# Nanobody substitutions against a DUF413 protein

The target is a DUF413 domain-containing protein from Planctobacterium marinum, possibly one domain of it. The site is largely helical, with adjoining loops, and mixes hydrophobic and charged side chains.

Target sequence: MQLEQGFVVAEPFRDQLNFPYGFGKSGDFSINEARLLATLGARLSKLEQGIVEPQNQVEEAFVDMCISMREPTTIVERLWRKYLRLTTTRRFHTLHGCSRVHSKDTGPTELVEEL

Starting nanobody (VHH): EVQLLESGGGLVQAGDSLRLSCAASGRTSSIIGMGWFRQAPGKEREFVAAIRWIGGTTYYADSVKGRFTISRDNAKNTVYLQMNSLKPEDTAIYYCAALAWLRDGDEGGLISLIYWGQGTQVTVSS

Backbone model:
């Protein structure tokens, strides 16, 4: 079992609709962010959905962040929130172009450059 | 779209119990969890309790553990918050929230949406 930032490494993560040329070439992510997202996104998705159980305290903390909507405290937690905000904004914009409140309820933190 | 309808709020005395309900309607198949948040005047909204659809795991804020219980009725897409031993500091507007995941098409990414109810007032007097 291989870990990256405390998370179990699963299959590579891609998002052909929102990032057809990969995360690194989109302009939305740094090189390190793109690498982490491609490595961990599948695992993070499964953890948030409850398809897999957390295997350690880092993964348990991530699930807690998802459920309680607490502020992210790690690079991976911030990265996952950033990814979801970007994909939600694109889908919301495509549908109606209106400013519904649900996309703003991610906490007090606006999109910031995460390392 | 998911719509959330809260009920069960009101004015009670300290030490009393109250039960909140939240019914989800619309595209409920995408819901992966539901929960409750609250906001007291002049304070930020804070987490109270949540229940996961898969596995049924429950989560509680430390301030309510042992006093509040979240549960759900699978047949109705409804969650309940049983609030026992209420204190004046529990006074707040209680919001139901649902976390939903959507997969967009064959090659689309995942989208996480949070739906909020209108809120129901809970007032606990001394």
């Amino acid at each position: 079992m291989q870990l990256e930032q405390g998370f179990v490494v699963a299959e590579p993560f891609r998002d052909q609709l929102n990032f057809p040329y990969g995360f690194g070439k989109s302009g939305d992510f740094s090189i390190n962010e793109a690498r982490l997202l491609a490595t961990l996104g599948a695992r993070l998705s499964k953890l948030e959905q409850g398809i897999v159980e957390p295997q350690n305290q880092v993964e348990e903390a991530f699930v807690d962040m998802c459920i309680s909507m607490r502020e992210p405290t790690t690079i991976v937690e911030r990265l996952w929130r950033k990814y979801l905000r970007l994909t939600t904004t694109r889908r919301f914009h495509t549908l109606h172009g209106c400013s519904r409140v649900h996309s703003k309820d991610t906490g007090p933190t606006e999109l910031v450059e995460e390392l | 779209e998911v719509q959330l309808l809260e009920s069960g709020g009101g004015l009670v005395q300290a030490g009393d119990s109250l039960r909140l309900s939240c019914a989800a309607s619309g595209r409920t198949s995408s819901i992966i969890g539901m929960g409750w948040f609250r906001q007291a005047p002049g304070k930020e909204r804070e987490f109270v309790a949540a229940i996961r659809w898969i596995g049924g795991t429950t989560y509680y804020a430390d301030s309510v553990k042992g006093r509040f219980t979240i549960s759900r009725d699978n047949a109705k897409n409804t969650v309940y918050l049983q609030m026992n031993s209420l204190k004046p500091e529990d006074t707040a507007i209680y919001y139901c929230a649902a976390l939903a995941w959507l997969r967009d098409g064959d090659e689309g990414g995942l989208i996480s949406l949070i739906y909020w109810g209108q809120g129901t007032q809970v007032t606990v007097s001394s």

Numbering is sequential along each chain rather than by an antibody scheme. All structures and binding outcomes here are predictions, with no measurements behind them. Each trial modifies, and is compared with, the working design, the best so far. Initially this is the starting nanobody, which has no reliable modelled placement on the target.

## Trial 1: alanine 50 to leucine, glutamate 107 to arginine

The predicted effect is negative. Adding bulk in CDR2 and reversing a charge in CDR3 leaves the nanobody's placement uncertain, so there are no dependable contacts to explain the loss.

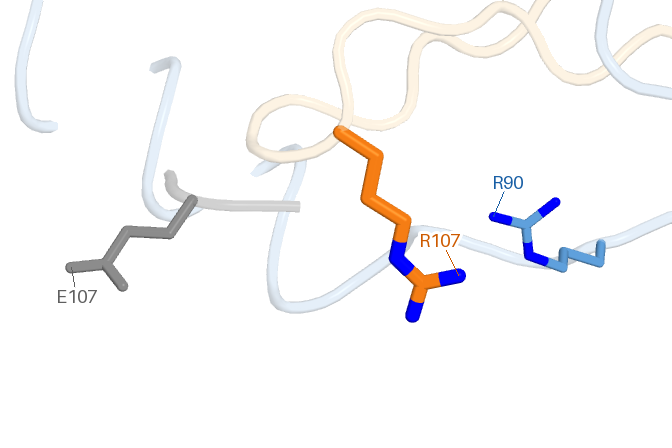
Glutamate 107 to arginine near target Arg90, with the old side chain gray, the new one orange and target residues blue. Throughout, dashed lines are the polar contacts of just the one model drawn; a bond that most other predictions lack is treated as absent in the text.

## Trial 2: glutamate 107 to proline, serine 112 to proline

This variant is predicted to bind more weakly. Prolines restrict the CDR3 backbone and remove its amide hydrogen bond donors, but with neither design reliably docked, the cause is unclear.

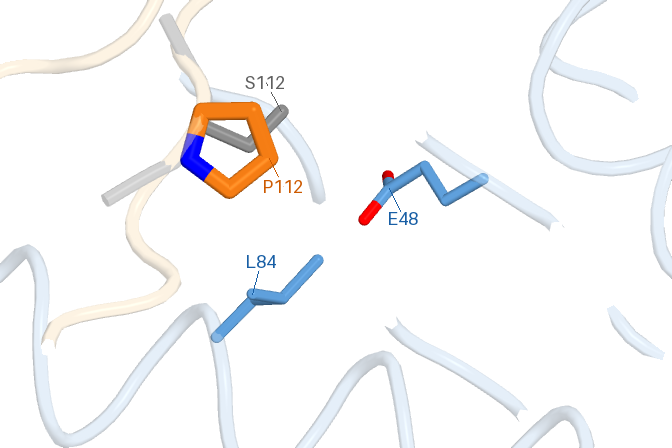
Serine 112 to proline, with target Glu48 and Leu84.

## Trial 3: tryptophan 101 to methionine

The predicted gain is large, and this becomes the working design. The nanobody now adopts a well-defined pose, with Met101 in CDR3 resting against target Glu48, Gln49 and Leu84. A slim, flexible side chain may fit among these helical residues where a rigid indole cannot.

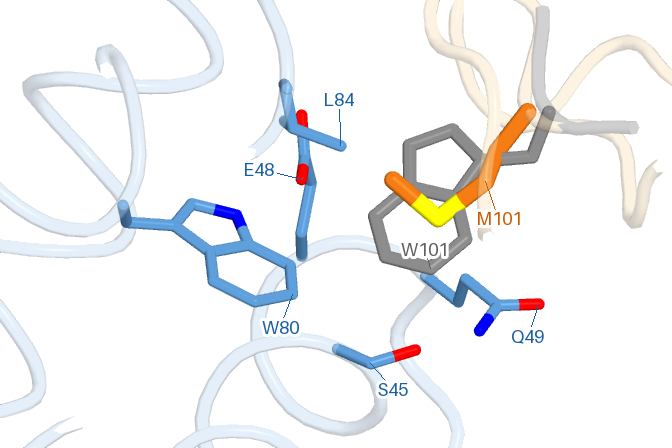
Tryptophan 101 to methionine, with target Ser45, Glu48, Gln49, Trp80 and Leu84.

## Trial 4: arginine 52 to threonine

The modelled interface deteriorates sharply. In the working design, Arg52 in CDR2 hydrogen-bonds to the backbone of target Leu47 and lies against Val63. Threonine is probably too short to do both, and the variant has no settled pose.

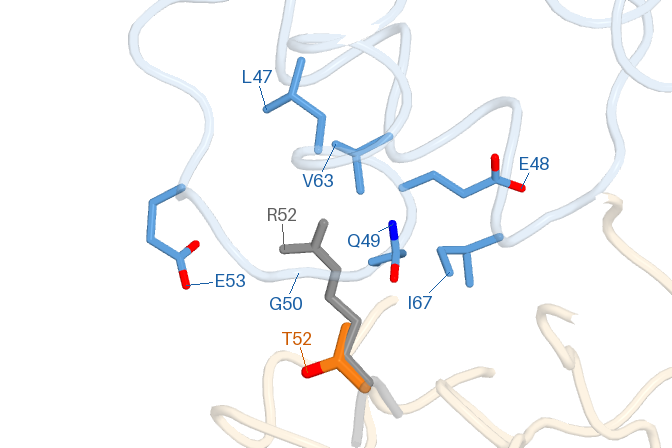
Arginine 52 to threonine, with target Leu47, Glu53 and Val63.

## Trial 5: glycine 108 to arginine

A large predicted loss follows. Gly108 in CDR3 only grazes target Asp15 and Leu17, and arginine just brushes Arg14, Asp15 and Tyr83. Despite new packing by CDR2, binder Gly109 loses its backbone hydrogen bond to target Asp15, and binder Ile114 leaves target Glu110. The loop may need glycine's flexibility here.

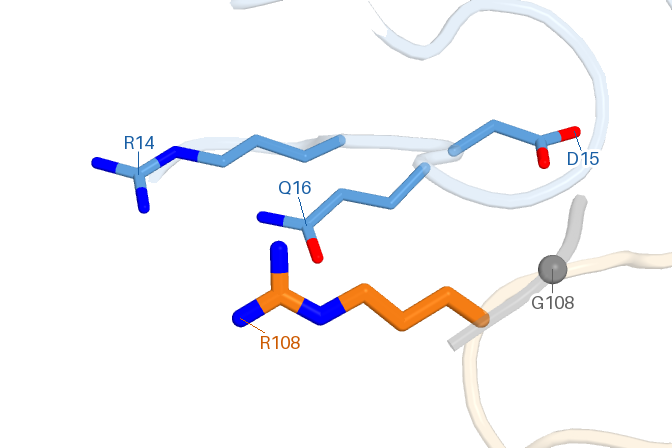
Glycine 108 to arginine, with target Arg14, Asp15 and Gln16.

## Trial 6: methionine 101 to histidine, glutamate 107 to isoleucine

Predicted binding is much weaker. His101 adds a hydrogen bond to target Glu48 but gives up Leu84, while Ile107 packs against target Leu17, which glutamate only skimmed. Elsewhere in CDR3, backbone hydrogen bonds to target Asp15 and Thr88 disappear, as does packing on Phe13. These losses seem to outweigh the new contacts, and either substitution could be responsible.

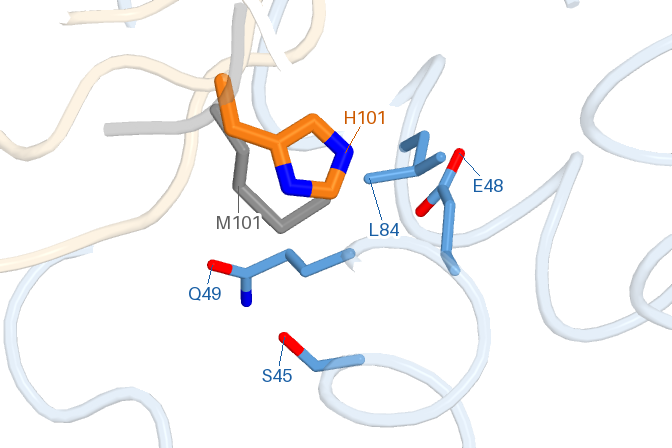
Methionine 101 to histidine, with target Glu48, Gln49 and Leu84.

## Trial 7: glycine 108 to aspartate, serine 112 to histidine

The predicted effect is strongly negative. Asp108 makes only glancing contact with target Arg14. His112 keeps serine's packing on target Leu84 and hydrogen-bonds to Glu48, but loses the backbone bond to Thr88. The pose shifts, and binder Gly109 again loses its bond to target Asp15, a pattern common to both replacements of Gly108.

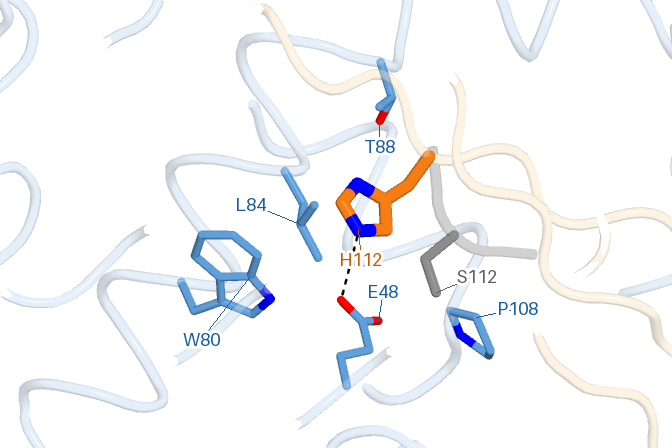
Serine 112 to histidine, with target Glu48, Leu84 and Thr88.

## Trial 8: arginine 52 to isoleucine, serine 112 to phenylalanine

The model shows a large loss, with no dependable pose. Isoleucine cannot make arginine's side-chain hydrogen bond to target Leu47, and phenylalanine may crowd the space serine occupies beside Leu84 and Thr88. Their separate effects are unknown.

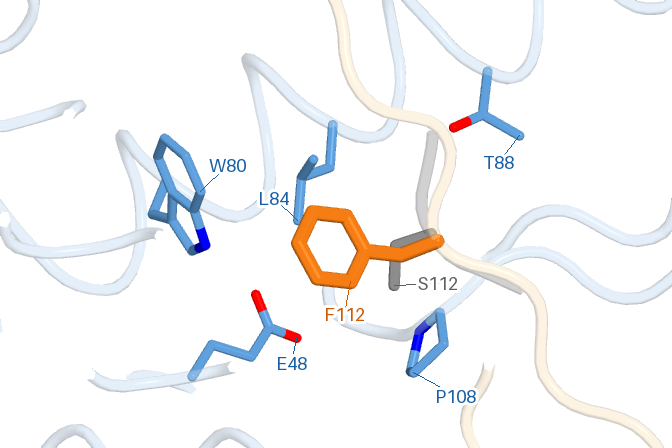
Serine 112 to phenylalanine, with target Glu48, Leu84 and Thr88.

## Trial 9: arginine 52 to leucine

This variant is predicted to bind far more weakly, and its placement becomes uncertain. Leucine could in principle pack against target Val63, but offers nothing to the Leu47 backbone. Hydrophobic character alone appears insufficient.

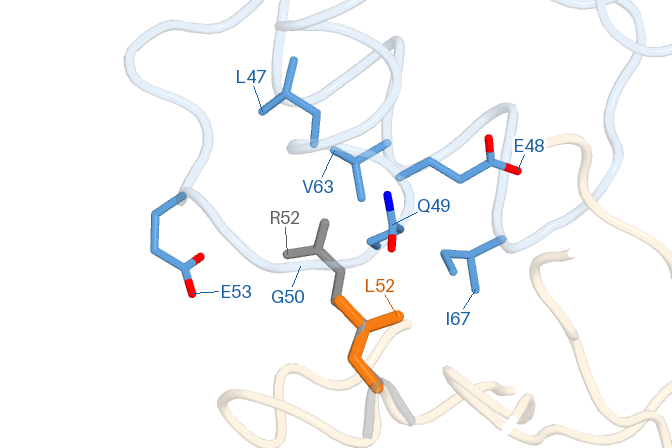
Arginine 52 to leucine, with target Leu47, Glu53 and Val63.

## Trial 10: tyrosine 59 to aspartate, glutamate 107 to arginine

The modelled interface deteriorates badly, leaving no clear pose. Tyr59 in CDR2 covers target Val63 and Ile67, a hydrophobic patch that a short carboxylate should suit poorly. Glu107 touches the target only lightly in the working design, but its charge reversal may also contribute.

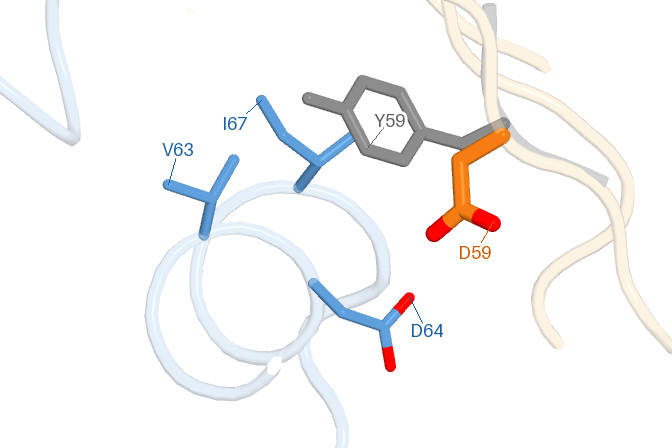
Tyrosine 59 to aspartate, with target Val63, Asp64 and Ile67.

## Trial 11: arginine 52 to lysine, leucine 113 to histidine

The result is a large predicted loss, and the nanobody no longer docks reliably. Lysine keeps the charge at position 52 but lacks arginine's flat, multiple-donor tip. Histidine puts a polar ring where Leu113 in CDR3 meets target Phe92. Either could be the cause.

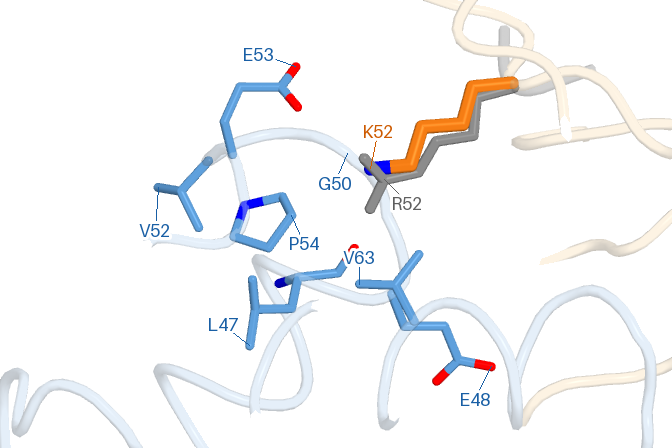
Arginine 52 to lysine, with target Leu47, Glu53 and Val63.

## Trial 12: leucine 113 to isoleucine

The predicted effect is negative. Leucine packs against target Phe92, whereas isoleucine holds no lasting contact. Binder Trp116 gains a contact with target Thr106, but binder Ser112 loses its backbone bond to Thr88 and Ile114 leaves Glu110. Branching nearer the backbone may unsettle this stretch of CDR3.

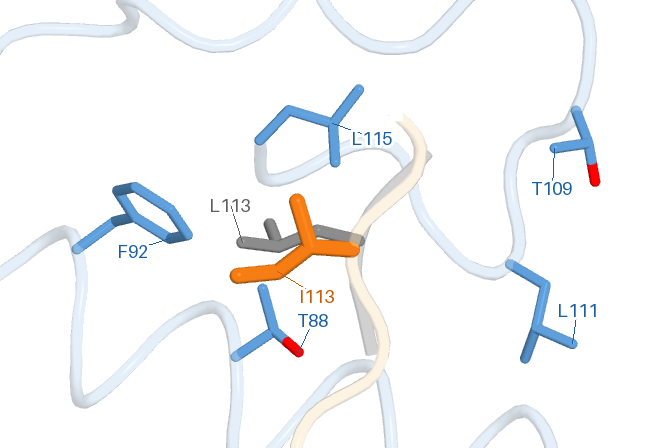
Leucine 113 to isoleucine, with target Thr88 and Phe92.

## Trial 13: arginine 52 to leucine, leucine 113 to glutamate

Predicted binding weakens greatly, and no trustworthy pose remains. A carboxylate is an unlikely partner for target Phe92, but Leu52 alone already causes a large loss, so this says little about Glu113.

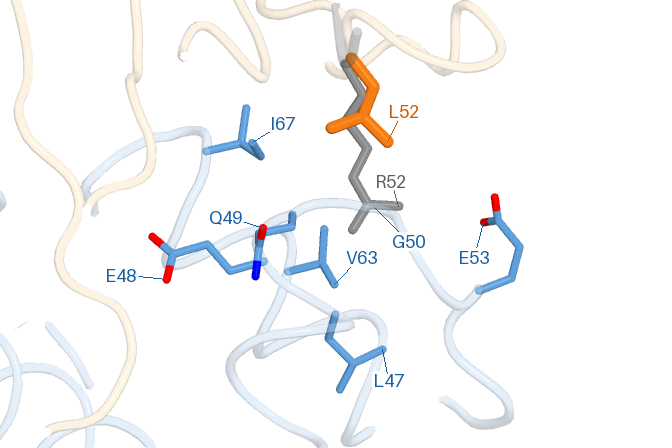
Arginine 52 to leucine, with target Leu47, Glu53 and Val63.

## Trial 14: leucine 102 to phenylalanine, leucine 110 to phenylalanine

The modelled interface improves, and both CDR3 substitutions join the working design. Position 102 has no steady target contact before or after. Phe110 keeps leucine's packing on target Phe13 and its backbone bond to Thr87, exchanges Trp80 for Ser45, and adds a backbone bond to Tyr83. An aromatic ring plausibly suits this aromatic-rich surface, though an indirect contribution from Phe102 is possible.

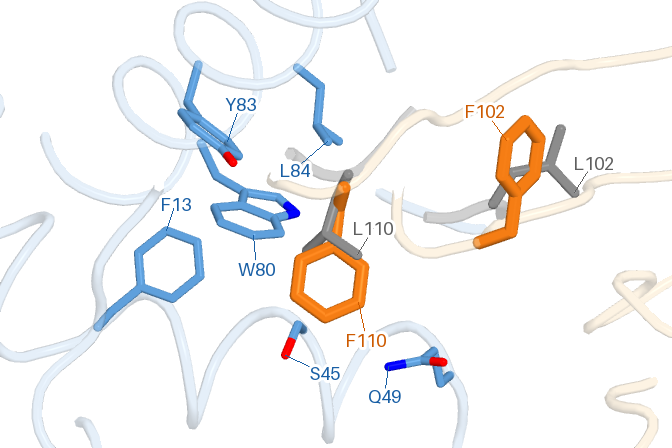
Leucines 110 and 102 to phenylalanine, with target Phe13, Ser45, Trp80 and Tyr83.

## Trial 15: glycine 109 to alanine, serine 112 to asparagine

This pair is predicted to bind more tightly and is carried forward. Ala109 keeps the backbone bond to target Asp15, packs against Leu17, and gains a backbone bond to Tyr83 as binder Phe110 loses its own. Asn112 hydrogen-bonds to target Glu48 while retaining Leu84 and the Thr88 backbone bond. Both modest enlargements seem to add contacts with little disturbance, and the credit cannot be divided.

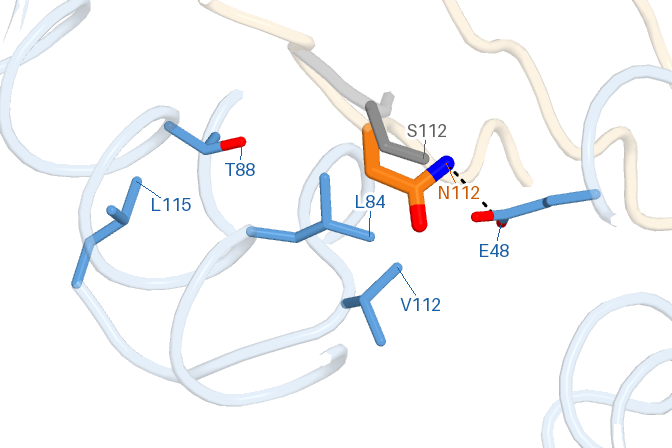
Serine 112 to asparagine, with target Glu48, Leu84 and Thr88.

## Trial 16: glutamate 107 to tyrosine

The predicted loss is large. In the current working design, Glu107 packs against target Arg14 and forms a salt bridge with it. Neutral tyrosine cannot keep that charge pairing, which may be why the pose becomes unreliable.

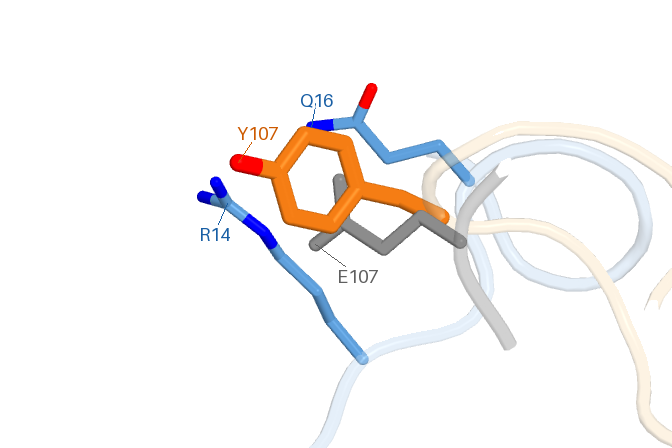
Glutamate 107 to tyrosine, with target Arg14 and Gln16.

## Trial 17: threonine 57 to arginine, phenylalanine 110 to valine

The predicted effect is strongly negative. In CDR2, where threonine has no steady contact, Arg57 forms salt bridges with target Glu53 and Glu60. Val110 keeps target Phe13 and trades Ser45 for Trp80, Tyr83 and Leu84. However, the pose shifts: binder Ala50 leaves target Ile67, Tyr59 leaves Asp64, and Arg52 loses a hydrogen bond to the Val52 backbone. The new contacts may come at the cost of CDR2's fit.

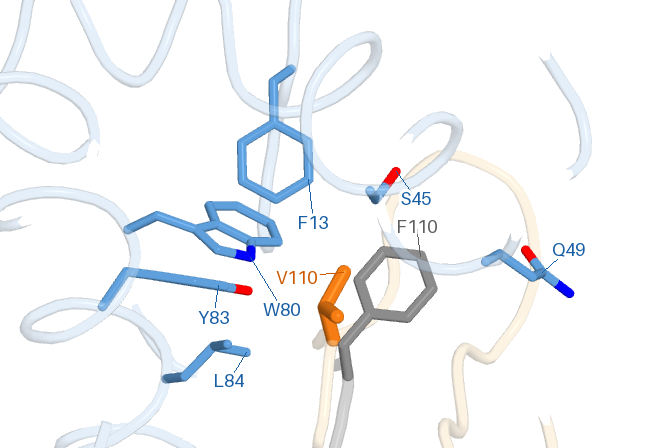
Phenylalanine 110 to valine, with target Phe13, Trp80, Tyr83 and Leu84.

## Trial 18: arginine 52 to leucine, glycine 55 to lysine

The modelled interface deteriorates severely, with no reliable pose. By now binder Arg52 hydrogen-bonds to the backbones of target Leu47 and Val52, forms a salt bridge with Glu53, and packs on Val63 and Ile67. Lysine at CDR2 position 55, where glycine grazes Glu53, does not make up for removing it.

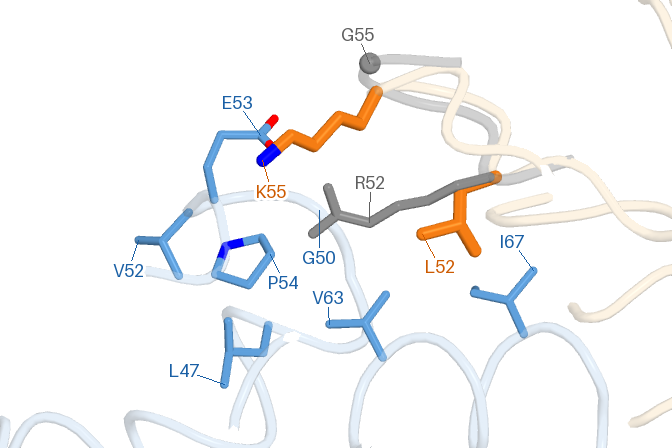
Arginine 52 to leucine and glycine 55 to lysine, with target Leu47, Val52 and Glu53.

## The resulting design

The best design comes from trial 15 and carries Met101, Phe102, Ala109, Phe110 and Asn112. It is predicted to bind far more tightly than the start, with a confidently modelled interface.

Final sequence: EVQLLESGGGLVQAGDSLRLSCAASGRTSSIIGMGWFRQAPGKEREFVAAIRWIGGTTYYADSVKGRFTISRDNAKNTVYLQMNSLKPEDTAIYYCAALAMFRDGDEGAFINLIYWGQGTQVTVSS

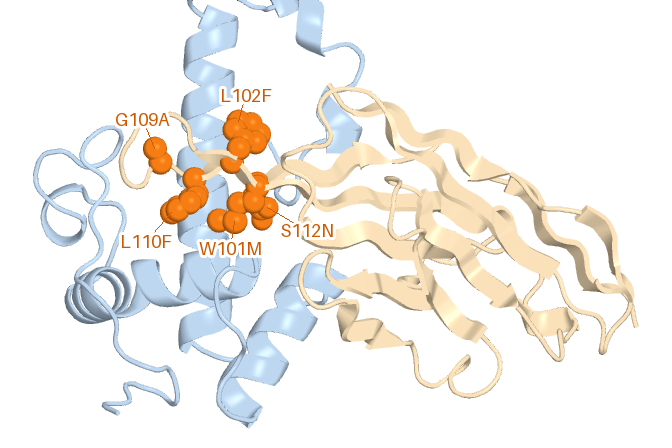
The final complex, with the target pale blue, the binder pale orange and substituted side chains as orange spheres.

## What the target wants

In CDR2, the predictions favor arginine at position 52, reaching the target's backbone and Glu53; every variant replacing it loses a defined pose. Binder Ala50 and Tyr59, with Leu99 from CDR3, supply nonpolar cover for target Ile67, while framework Phe37 and Phe47 meet target Ser68 to Arg70.

In CDR3, they favor flexible methionine at 101, acidic residues at 104 and 107 facing target Arg91 and Arg14, glycine at 108, and leucine at 113 against target Phe92. Alanine at 109, an aromatic ring at 110 and a compact polar side chain at 112 are also favored, though each was introduced in a pair.

The predictions argue against tryptophan at 101, charged replacements for Gly108 and isoleucine at 113. More broadly, new hydrogen bonds or salt bridges do not pay off in these models when they accompany a shifted pose or the loss of CDR3's backbone bonds to target Asp15 and Thr88.